Student: The target is a DUF3990 domain-containing protein from Poribacteria bacterium.

Target sequence: MYLYHGSKQSFPTLKKRQAHAPPGRPPEEALDAIYLTPDFLFAFACAARPPGTSDMDLIKRLISFDNPDQFDPDETVYIYFVDLTKISDDKKIYIDPWQVAVTENEIIPDKVETYKAGDLWKYYRLVDNWD

Starting binder sequence: SKEEQLWIAEVKAYMTLSAYVYGEISEEEYERLLREVEEEFRRKTGEDVDLSEILERLRRMRFRVDPFGYYDYN

The two are predicted to dock like this:
């Protein structure tokens, strides 16, 4: 089973970094960790999204942006692949079906794929109102 | 571990649900795949899992991705 990390930046390895979360989010979303997801489409959205807050329905594959005008479809998106079995059990925190916090200092990805941010629309539909 | 196996079952259930809702799989395939998730969990843990409760919760979730967390790399 692969886990994924999406970013607009190219890294030779994934390094843990202090995360921050707004009030009301689980404290596990604000660890000094490497955050991975089993959902390739979620990792893609996290990488491709413009600055600001994004809302998603991951079941229906719908997405909205606070700053849709800042979406740049020509940006490069990197998707890092990590085999779940490479990570020691005591270094993994299972937050929800979309999120695993890994407390290793550094992970060497098994592979990296490159995409354009505009490929997001192959997977998600944009919405401007959730109600 | 049992914690990991439960998490794997939840992940597989939500991906199956999303594929069904999005129209990638039939209702028959949806039901078959969920049964396979239950059978694998039982095989690996010796316990049963109630996917119906898990799936009901997952249908109602909306996920917010804020400027922190995953985006520290952007």

Tutor: All structures and binding outcomes here are computed predictions, not measurements.

Student: How does the binder fare with arginine in place of Met61, in a loop, and valine in place of Tyr70, in its second strand?

Tutor: It ranks about level, so the start remains our reference, the design to beat. Arg61 still meets target Trp98 and adds a salt bridge to Asp96. The small valine keeps only target Phe42, where tyrosine also reaches Tyr35, Cys46 and Gln99. Gain and loss may cancel.

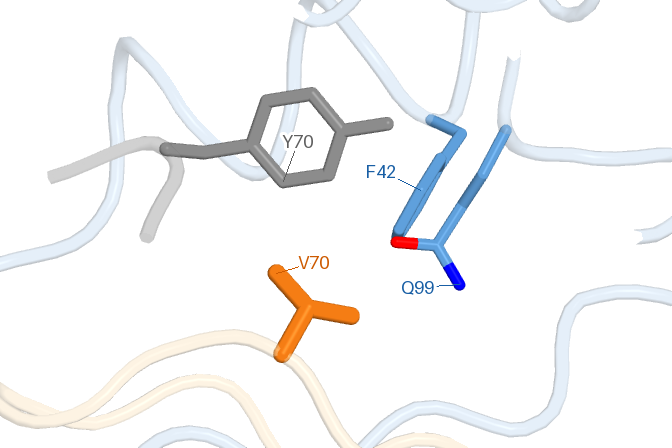
Valine (orange) in place of Tyr70 (gray, overlaid from the old binder), with target Phe42 and Gln99 in blue. Only one of the repeated predictions is pictured each time, with dashes for its possible hydrogen bonds; some don't hold up in repeat predictions, and the text doesn't count them.

Student: What about lysine in place of Glu3, in the first helix?

Tutor: The ranking hardly moves, and Glu3 stays. Glutamate rests against target Tyr94 while lysine finds no lasting partner, suggesting that this contact matters little.

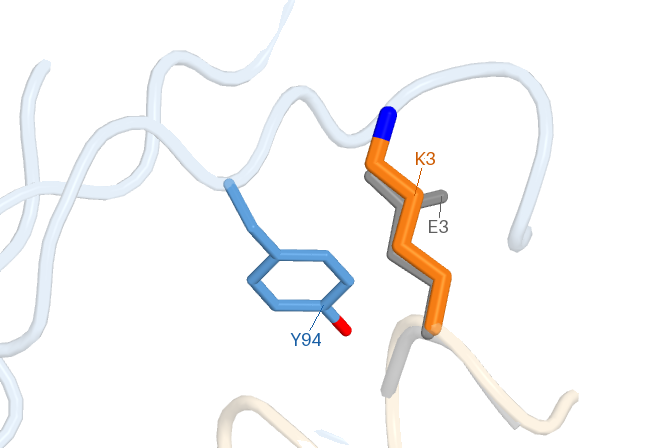
Lysine in place of Glu3, with target Tyr94.

Student: And methionine in place of Phe63, in the first strand?

Tutor: That ranks higher and becomes the reference. Methionine preserves the backbone pairing with target Met56 and the contacts with Phe42 and Leu58, while trading Gln99 for Arg25 and Trp98. A flexible hydrophobic chain probably fits this largely nonpolar site better than a rigid ring.

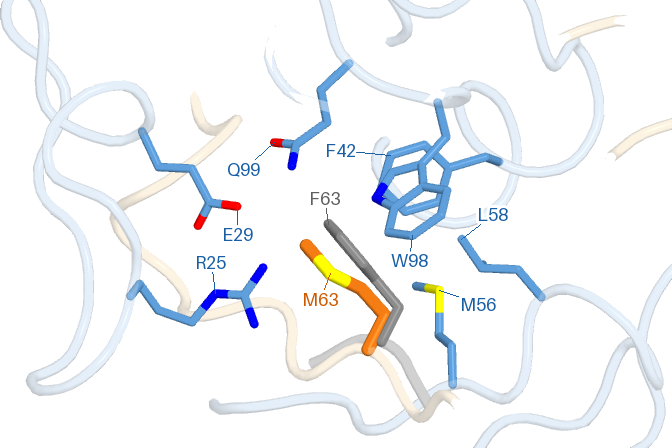
Methionine in place of Phe63, among target Phe42, Met56, Leu58 and Trp98.

Student: What happens in the strands with threonine in place of Asp66 and arginine in place of Tyr70?

Tutor: The design comes out ahead in the prediction, and both changes carry forward. Position 66 leaves target Pro22 and makes a backbone hydrogen bond to Arg49, a bond that binder Val65 gives up. Arg70 retains tyrosine's contact with target Tyr35 and hydrogen bond to Gln99, and also reaches Phe42. Its long chain and polar tip may suit this mixed surface, but either change could be responsible.

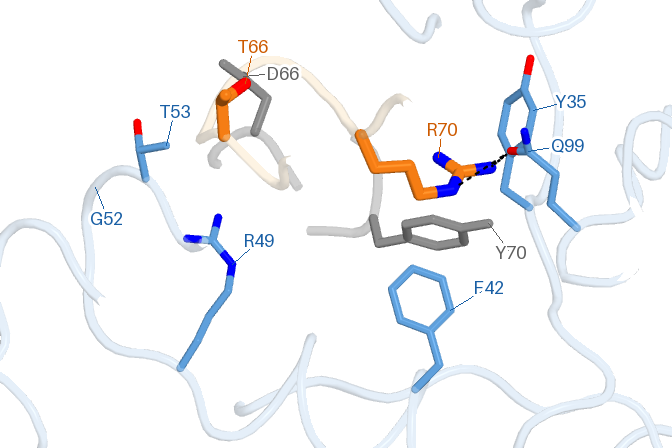
Arginine in place of Tyr70 and threonine in place of Asp66, old binder overlaid, with target Tyr35, Phe42, Arg49 and Gln99.

Student: How about glutamine in place of Glu4, in the first helix, with phenylalanine in place of Met61?

Tutor: This is inferior by the score, so neither is kept. Glutamine still hydrogen-bonds to target Tyr94 but, being neutral, loses the salt bridge to Lys92. Phe61 keeps methionine's contact with target Trp98 but not Leu58. Either loss could matter.

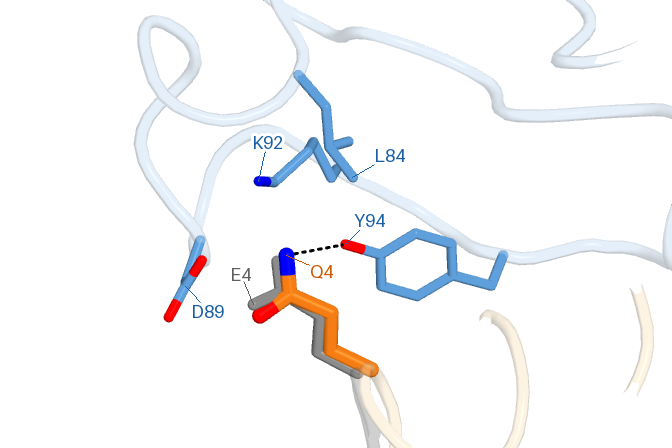
Glutamine in place of Glu4, near target Asp89, Lys92 and Tyr94.

Student: And glycine in place of Val65 with alanine in place of Asp72, one in each strand?

Tutor: The pair ranks lower and is dropped. Valine nestles against target Phe42, Arg49 and Met56 and pairs with the Ser54 backbone. Glycine makes just a backbone hydrogen bond to target Asp55, and the binder shifts position. Ala72 loses aspartate's contacts, including a salt bridge to target Arg25. Removing valine plausibly both empties a hydrophobic site and loosens the strand, though its effect is not isolated.

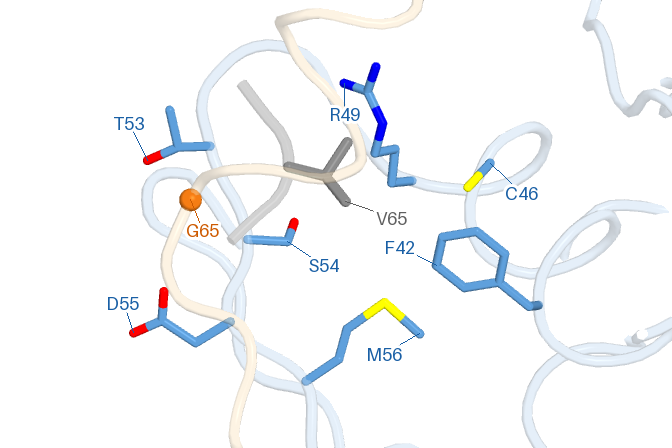
Glycine in place of Val65, with target Phe42, Arg49, Ser54, Asp55 and Met56.

Student: What of phenylalanine in place of Tyr22, in the first helix, and asparagine in place of Arg64, in the first strand?

Tutor: They come out behind, and the reference holds. Either ring at position 22 lies against target Arg61. Asn64, however, loses target Thr53 and replaces the salt bridge to Asp55 with a hydrogen bond, making the missing positive charge the likelier cause.

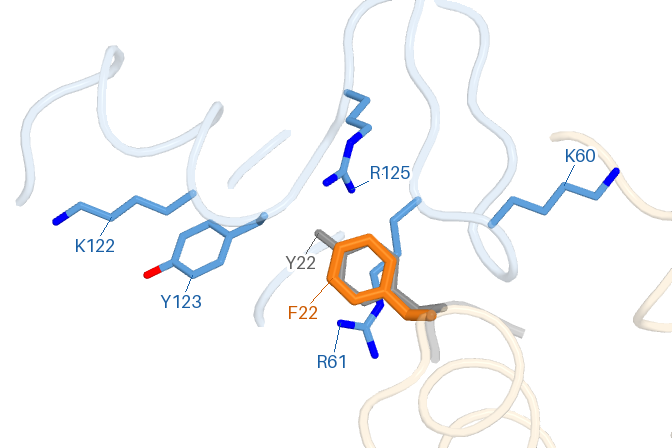
Phenylalanine in place of Tyr22, near target Lys60 and Arg61.

Student: Suppose we have lysine in place of Glu4 and glutamine in place of Tyr73, in the second strand?

Tutor: That design ranks lower and is set aside. Glu4 pairs with target Lys92 while sitting near the like-charged Asp89. Lysine reverses this, bridging to Asp89 but facing Lys92, and loses the hydrogen bond to target Tyr94. Position 73 exchanges a hydrogen bond to target Asp55 for contact with Arg17. The new salt bridge apparently cannot cover the combined losses.

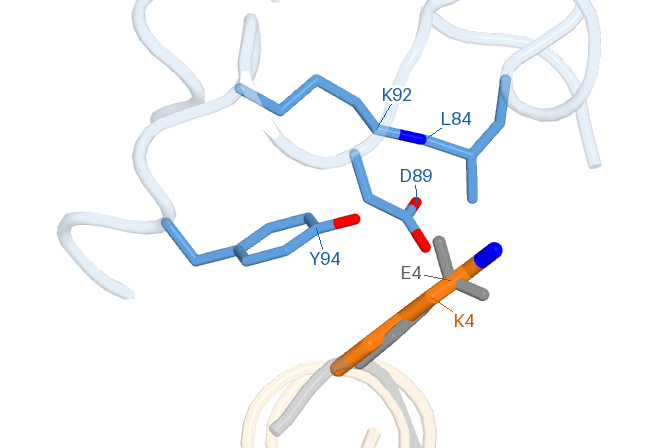
Lysine in place of Glu4, with target Asp89, Lys92 and Tyr94.

Student: What about glutamine in place of Tyr22, together with alanine in place of Asp72?

Tutor: This one is superior by the score and becomes the reference. Gln22 stays against target Arg61, and its amide adds a hydrogen bond to the Lys60 backbone. Ala72 gives up the salt bridge to target Arg25 but keeps its backbone bond there and its contact with Trp98, while removing a negative charge near Glu29. Either change may help. Alanine's presence here also points to Gly65 as the earlier problem.

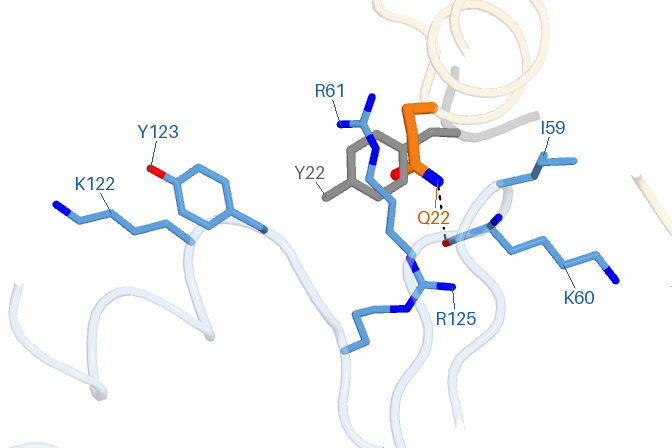
Glutamine in place of Tyr22, with target Ile59, Lys60 and Arg61.

Student: And threonine in place of Gly69, in the second strand?

Tutor: It comes out behind, so glycine stays. Glycine only grazes target His20, whereas threonine meets Ala21 and Pro22, and elsewhere binder Met63 loses target Gln99. The contacts give no clear explanation, though the backbone here may need glycine's freedom to bend.

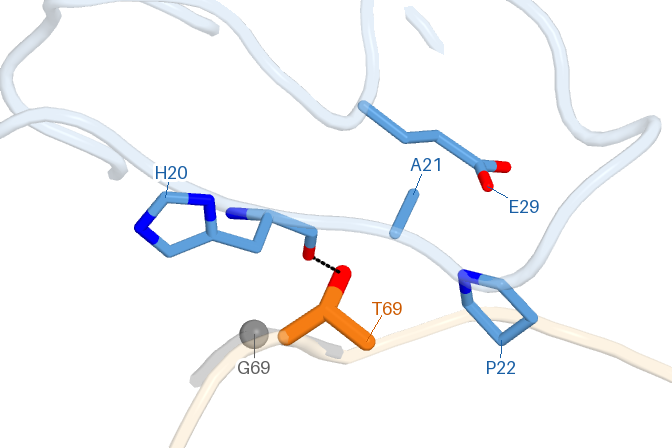
Threonine in place of Gly69, beside target His20, Ala21 and Pro22.

Student: How do glutamate in place of Ala19, in the first helix, and lysine in place of Glu24, in the following loop, compare?

Tutor: They roughly tie with the reference and are not adopted. Neither new side chain has a stable target contact. Ala19 has little to lose, but Glu24's salt bridge to target Arg61 disappears too, so it seems dispensable.

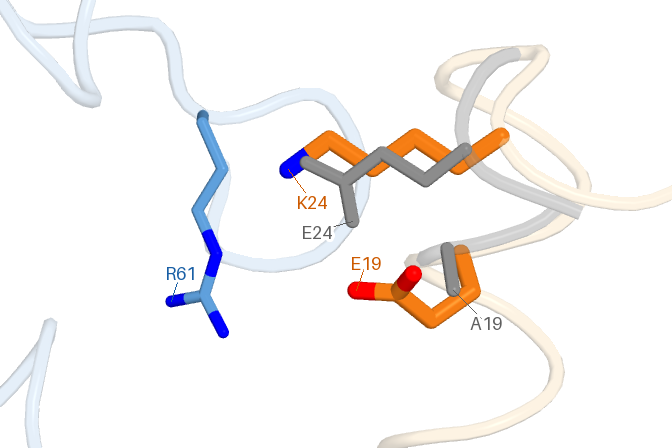
Lysine in place of Glu24 and glutamate in place of Ala19, with target Arg61.

Student: Along that helix, what about alanine in place of Tyr14 and leucine in place of Val21?

Tutor: The prediction is about even, leaving the reference unchanged. Alanine still touches target Trp98 but loses tyrosine's hydrogen bonds to Asp39 and Trp98 and its contact with Ile59 and Pro97. Position 21 leaves target Lys60 and just brushes Ile59. New contacts elsewhere, such as binder Met61 with target Asp96, might compensate, but the tolerance is hard to explain.

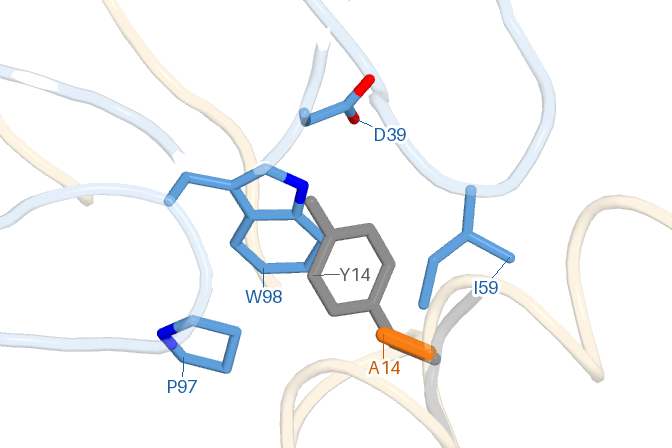
Alanine in place of Tyr14, with target Asp39, Ile59, Pro97 and Trp98.

Student: And lysine in place of Arg62, in the first strand?

Tutor: The two rank alike, and arginine stays. Lysine remains against target Trp130, without arginine's hydrogen bond to that backbone or its contact with Met56. A long, positive side chain may be enough.

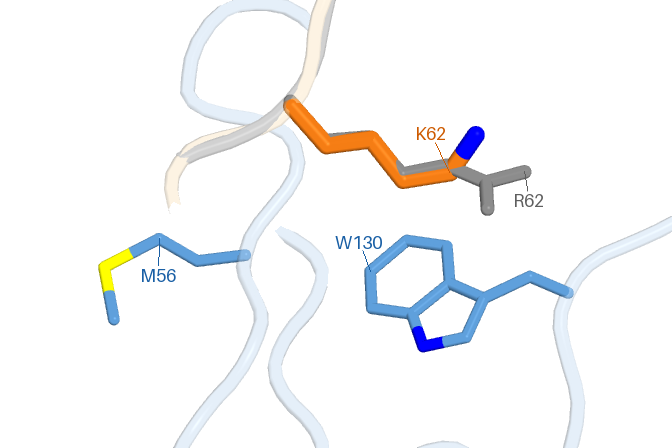
Lysine in place of Arg62, with target Met56 and Trp130.

Student: What does alanine in place of Glu3 do?

Tutor: It makes no real difference by the score and is not kept. As with lysine, contact with target Tyr94 vanishes at no evident cost.

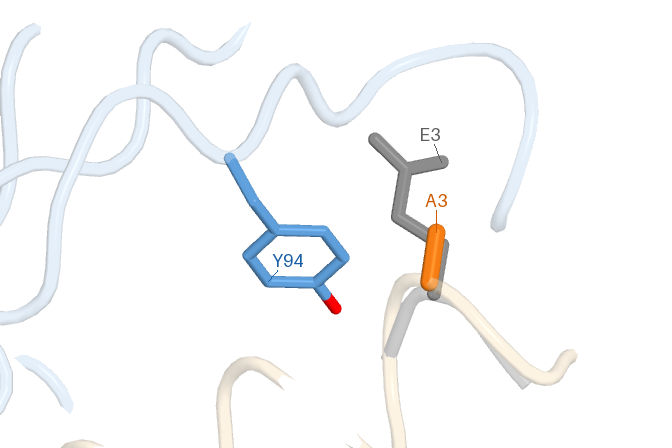
Alanine in place of Glu3, with target Tyr94.

Student: And histidine in place of Tyr71, in the second strand?

Tutor: It comes out level, so tyrosine remains. Histidine keeps target Pro22, leaves Arg25, and gains Ala21 and a hydrogen bond to Glu29. Either ring seems able to find partners here.

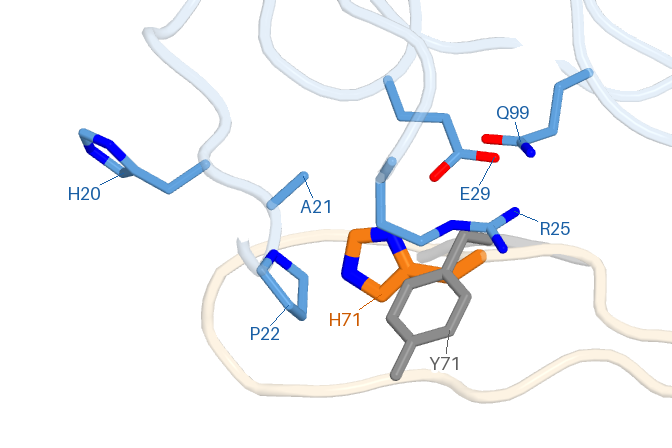
Histidine in place of Tyr71, among target Ala21, Pro22, Arg25 and Glu29.

Student: How about tyrosine in place of Glu3?

Tutor: It ranks alongside the reference, which stands. The ring leans on target Tyr94 just as glutamate does. With acidic, basic, small and aromatic residues all comparable, position 3 appears to contribute little.

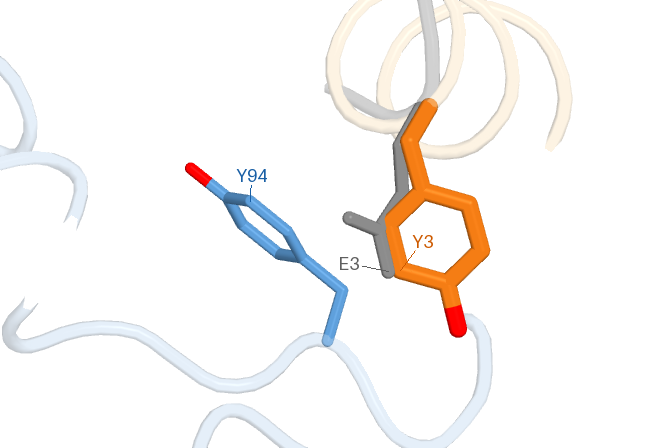
Tyrosine in place of Glu3, beside target Tyr94.

Student: What about tryptophan in place of Arg59, in the third helix, and tyrosine in place of Arg62?

Tutor: The design is inferior by the score, and both arginines stay. Position 59 only skims the target either way. Tyr62 keeps target Trp130 but loses the hydrogen bond and Met56, as the tolerated lysine does. The cost may instead lie in removing positive charges, or in the polar bonds that binder Ser18, Gln22 and Glu24 lose with target Lys60 and Arg61.

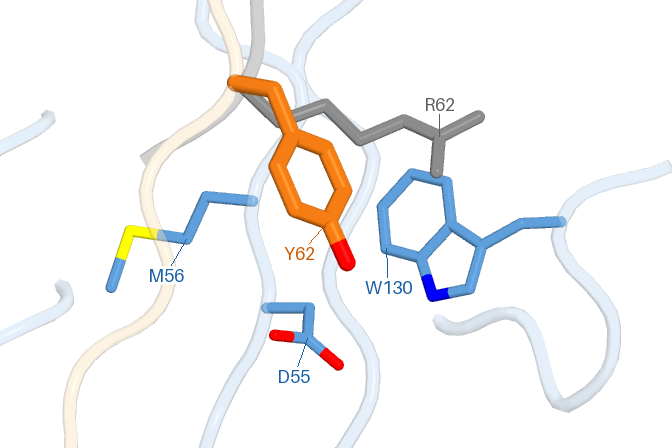
Tyrosine in place of Arg62, with target Asp55, Met56 and Trp130.

Student: And glutamate in place of Arg64 with serine in place of Arg70?

Tutor: Together they rank lower, and neither carries forward. Glu64 still meets target Thr53 but cannot form a salt bridge with the acidic Asp55. The short Ser70 touches target Tyr35 instead of Phe42 and Gln99. Both designs that remove Arg64 fall behind, suggesting that its charge matters, although each carries a second change.

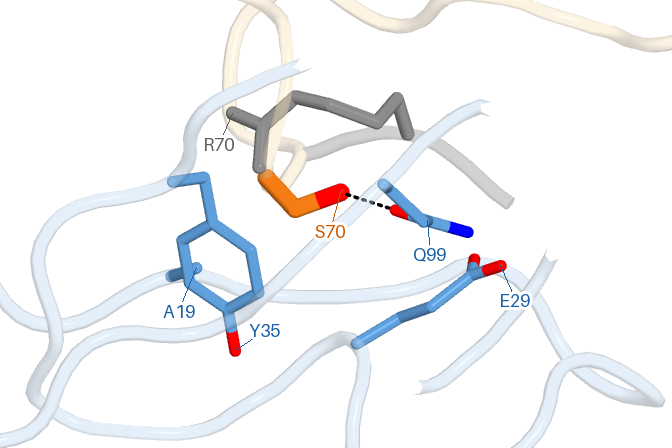
Serine in place of Arg70, old binder overlaid, with target Tyr35 and Gln99.

Student: What happens with threonine in place of Ser18 and tyrosine in place of Gln22, both in the first helix?

Tutor: That comes out behind in the prediction, so the reference holds. Serine hydrogen-bonds to target Arg61 and the Ile59 backbone, while threonine hardly engages them, perhaps because its extra methyl fits poorly. Tyr22 keeps target Arg61 but loses the bond to the Lys60 backbone. Both losses may contribute.

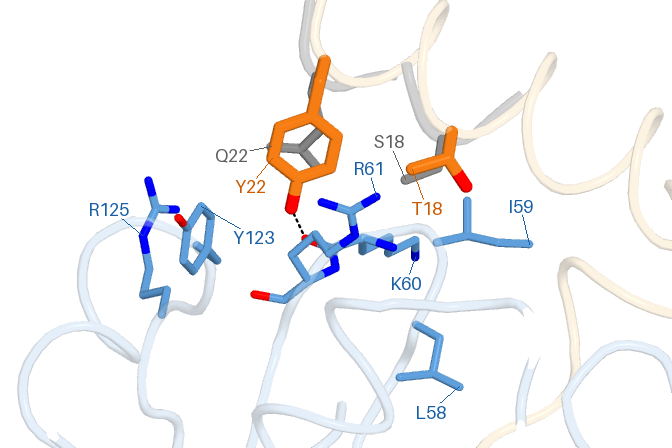
Tyrosine in place of Gln22 and threonine in place of Ser18, with target Ile59, Lys60 and Arg61.

Student: Which design is best overall?

Tutor: The current reference, with Gln22, Met63, Thr66, Arg70 and Ala72. It ranks far higher than the start, and its interface is predicted with confidence.

Final binder sequence: SKEEQLWIAEVKAYMTLSAYVQGEISEEEYERLLREVEEEFRRKTGEDVDLSEILERLRRMRMRVTPFGRYAYN

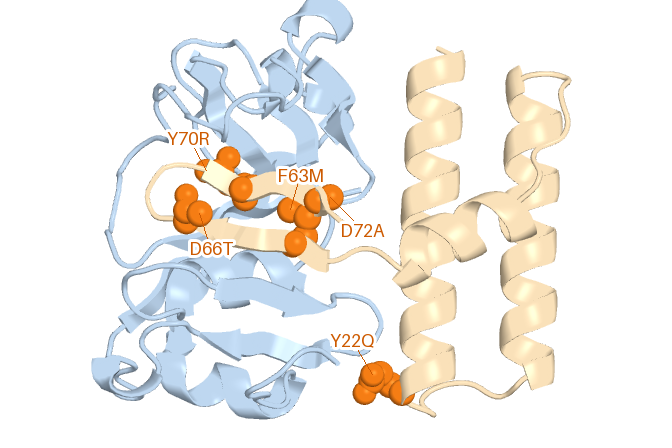
The final complex, with the target pale blue, the binder pale orange and side chains that differ from the start as orange spheres.

Student: So what does this target want from a binder?

Tutor: The predictions favor a binder strand paired with the backbone of target Ser54 and Met56. It carries flexible, hydrophobic Met63 and compact Val65 against target Phe42, with positive Arg64 facing target Asp55. Nearby, they favor a long basic residue at binder position 62, glycine at 69, and Thr66 together with Arg70.

On the first helix, they favor acidic Glu4 near target Lys92, and small Ser18 and polar Gln22 bonding to the target's Ile59 to Arg61 stretch, with Gln22 accompanied by Ala72 in the second strand. Binder Trp7 and Val11 cover target Met1 and Pro38, although no design tests them. Binder position 3 is permissive, and the changes at 14, 19, 21, 24 and 71 are tolerated.

The predictions argue against glycine at 65, threonine at 69, removing or reversing the charges at 4 and 64, aromatics at both 59 and 62, and bulkier residues at both 18 and 22. The preferences at 63 and 69 are the clearest, since each rests on a single change, while those drawn from paired changes are less certain.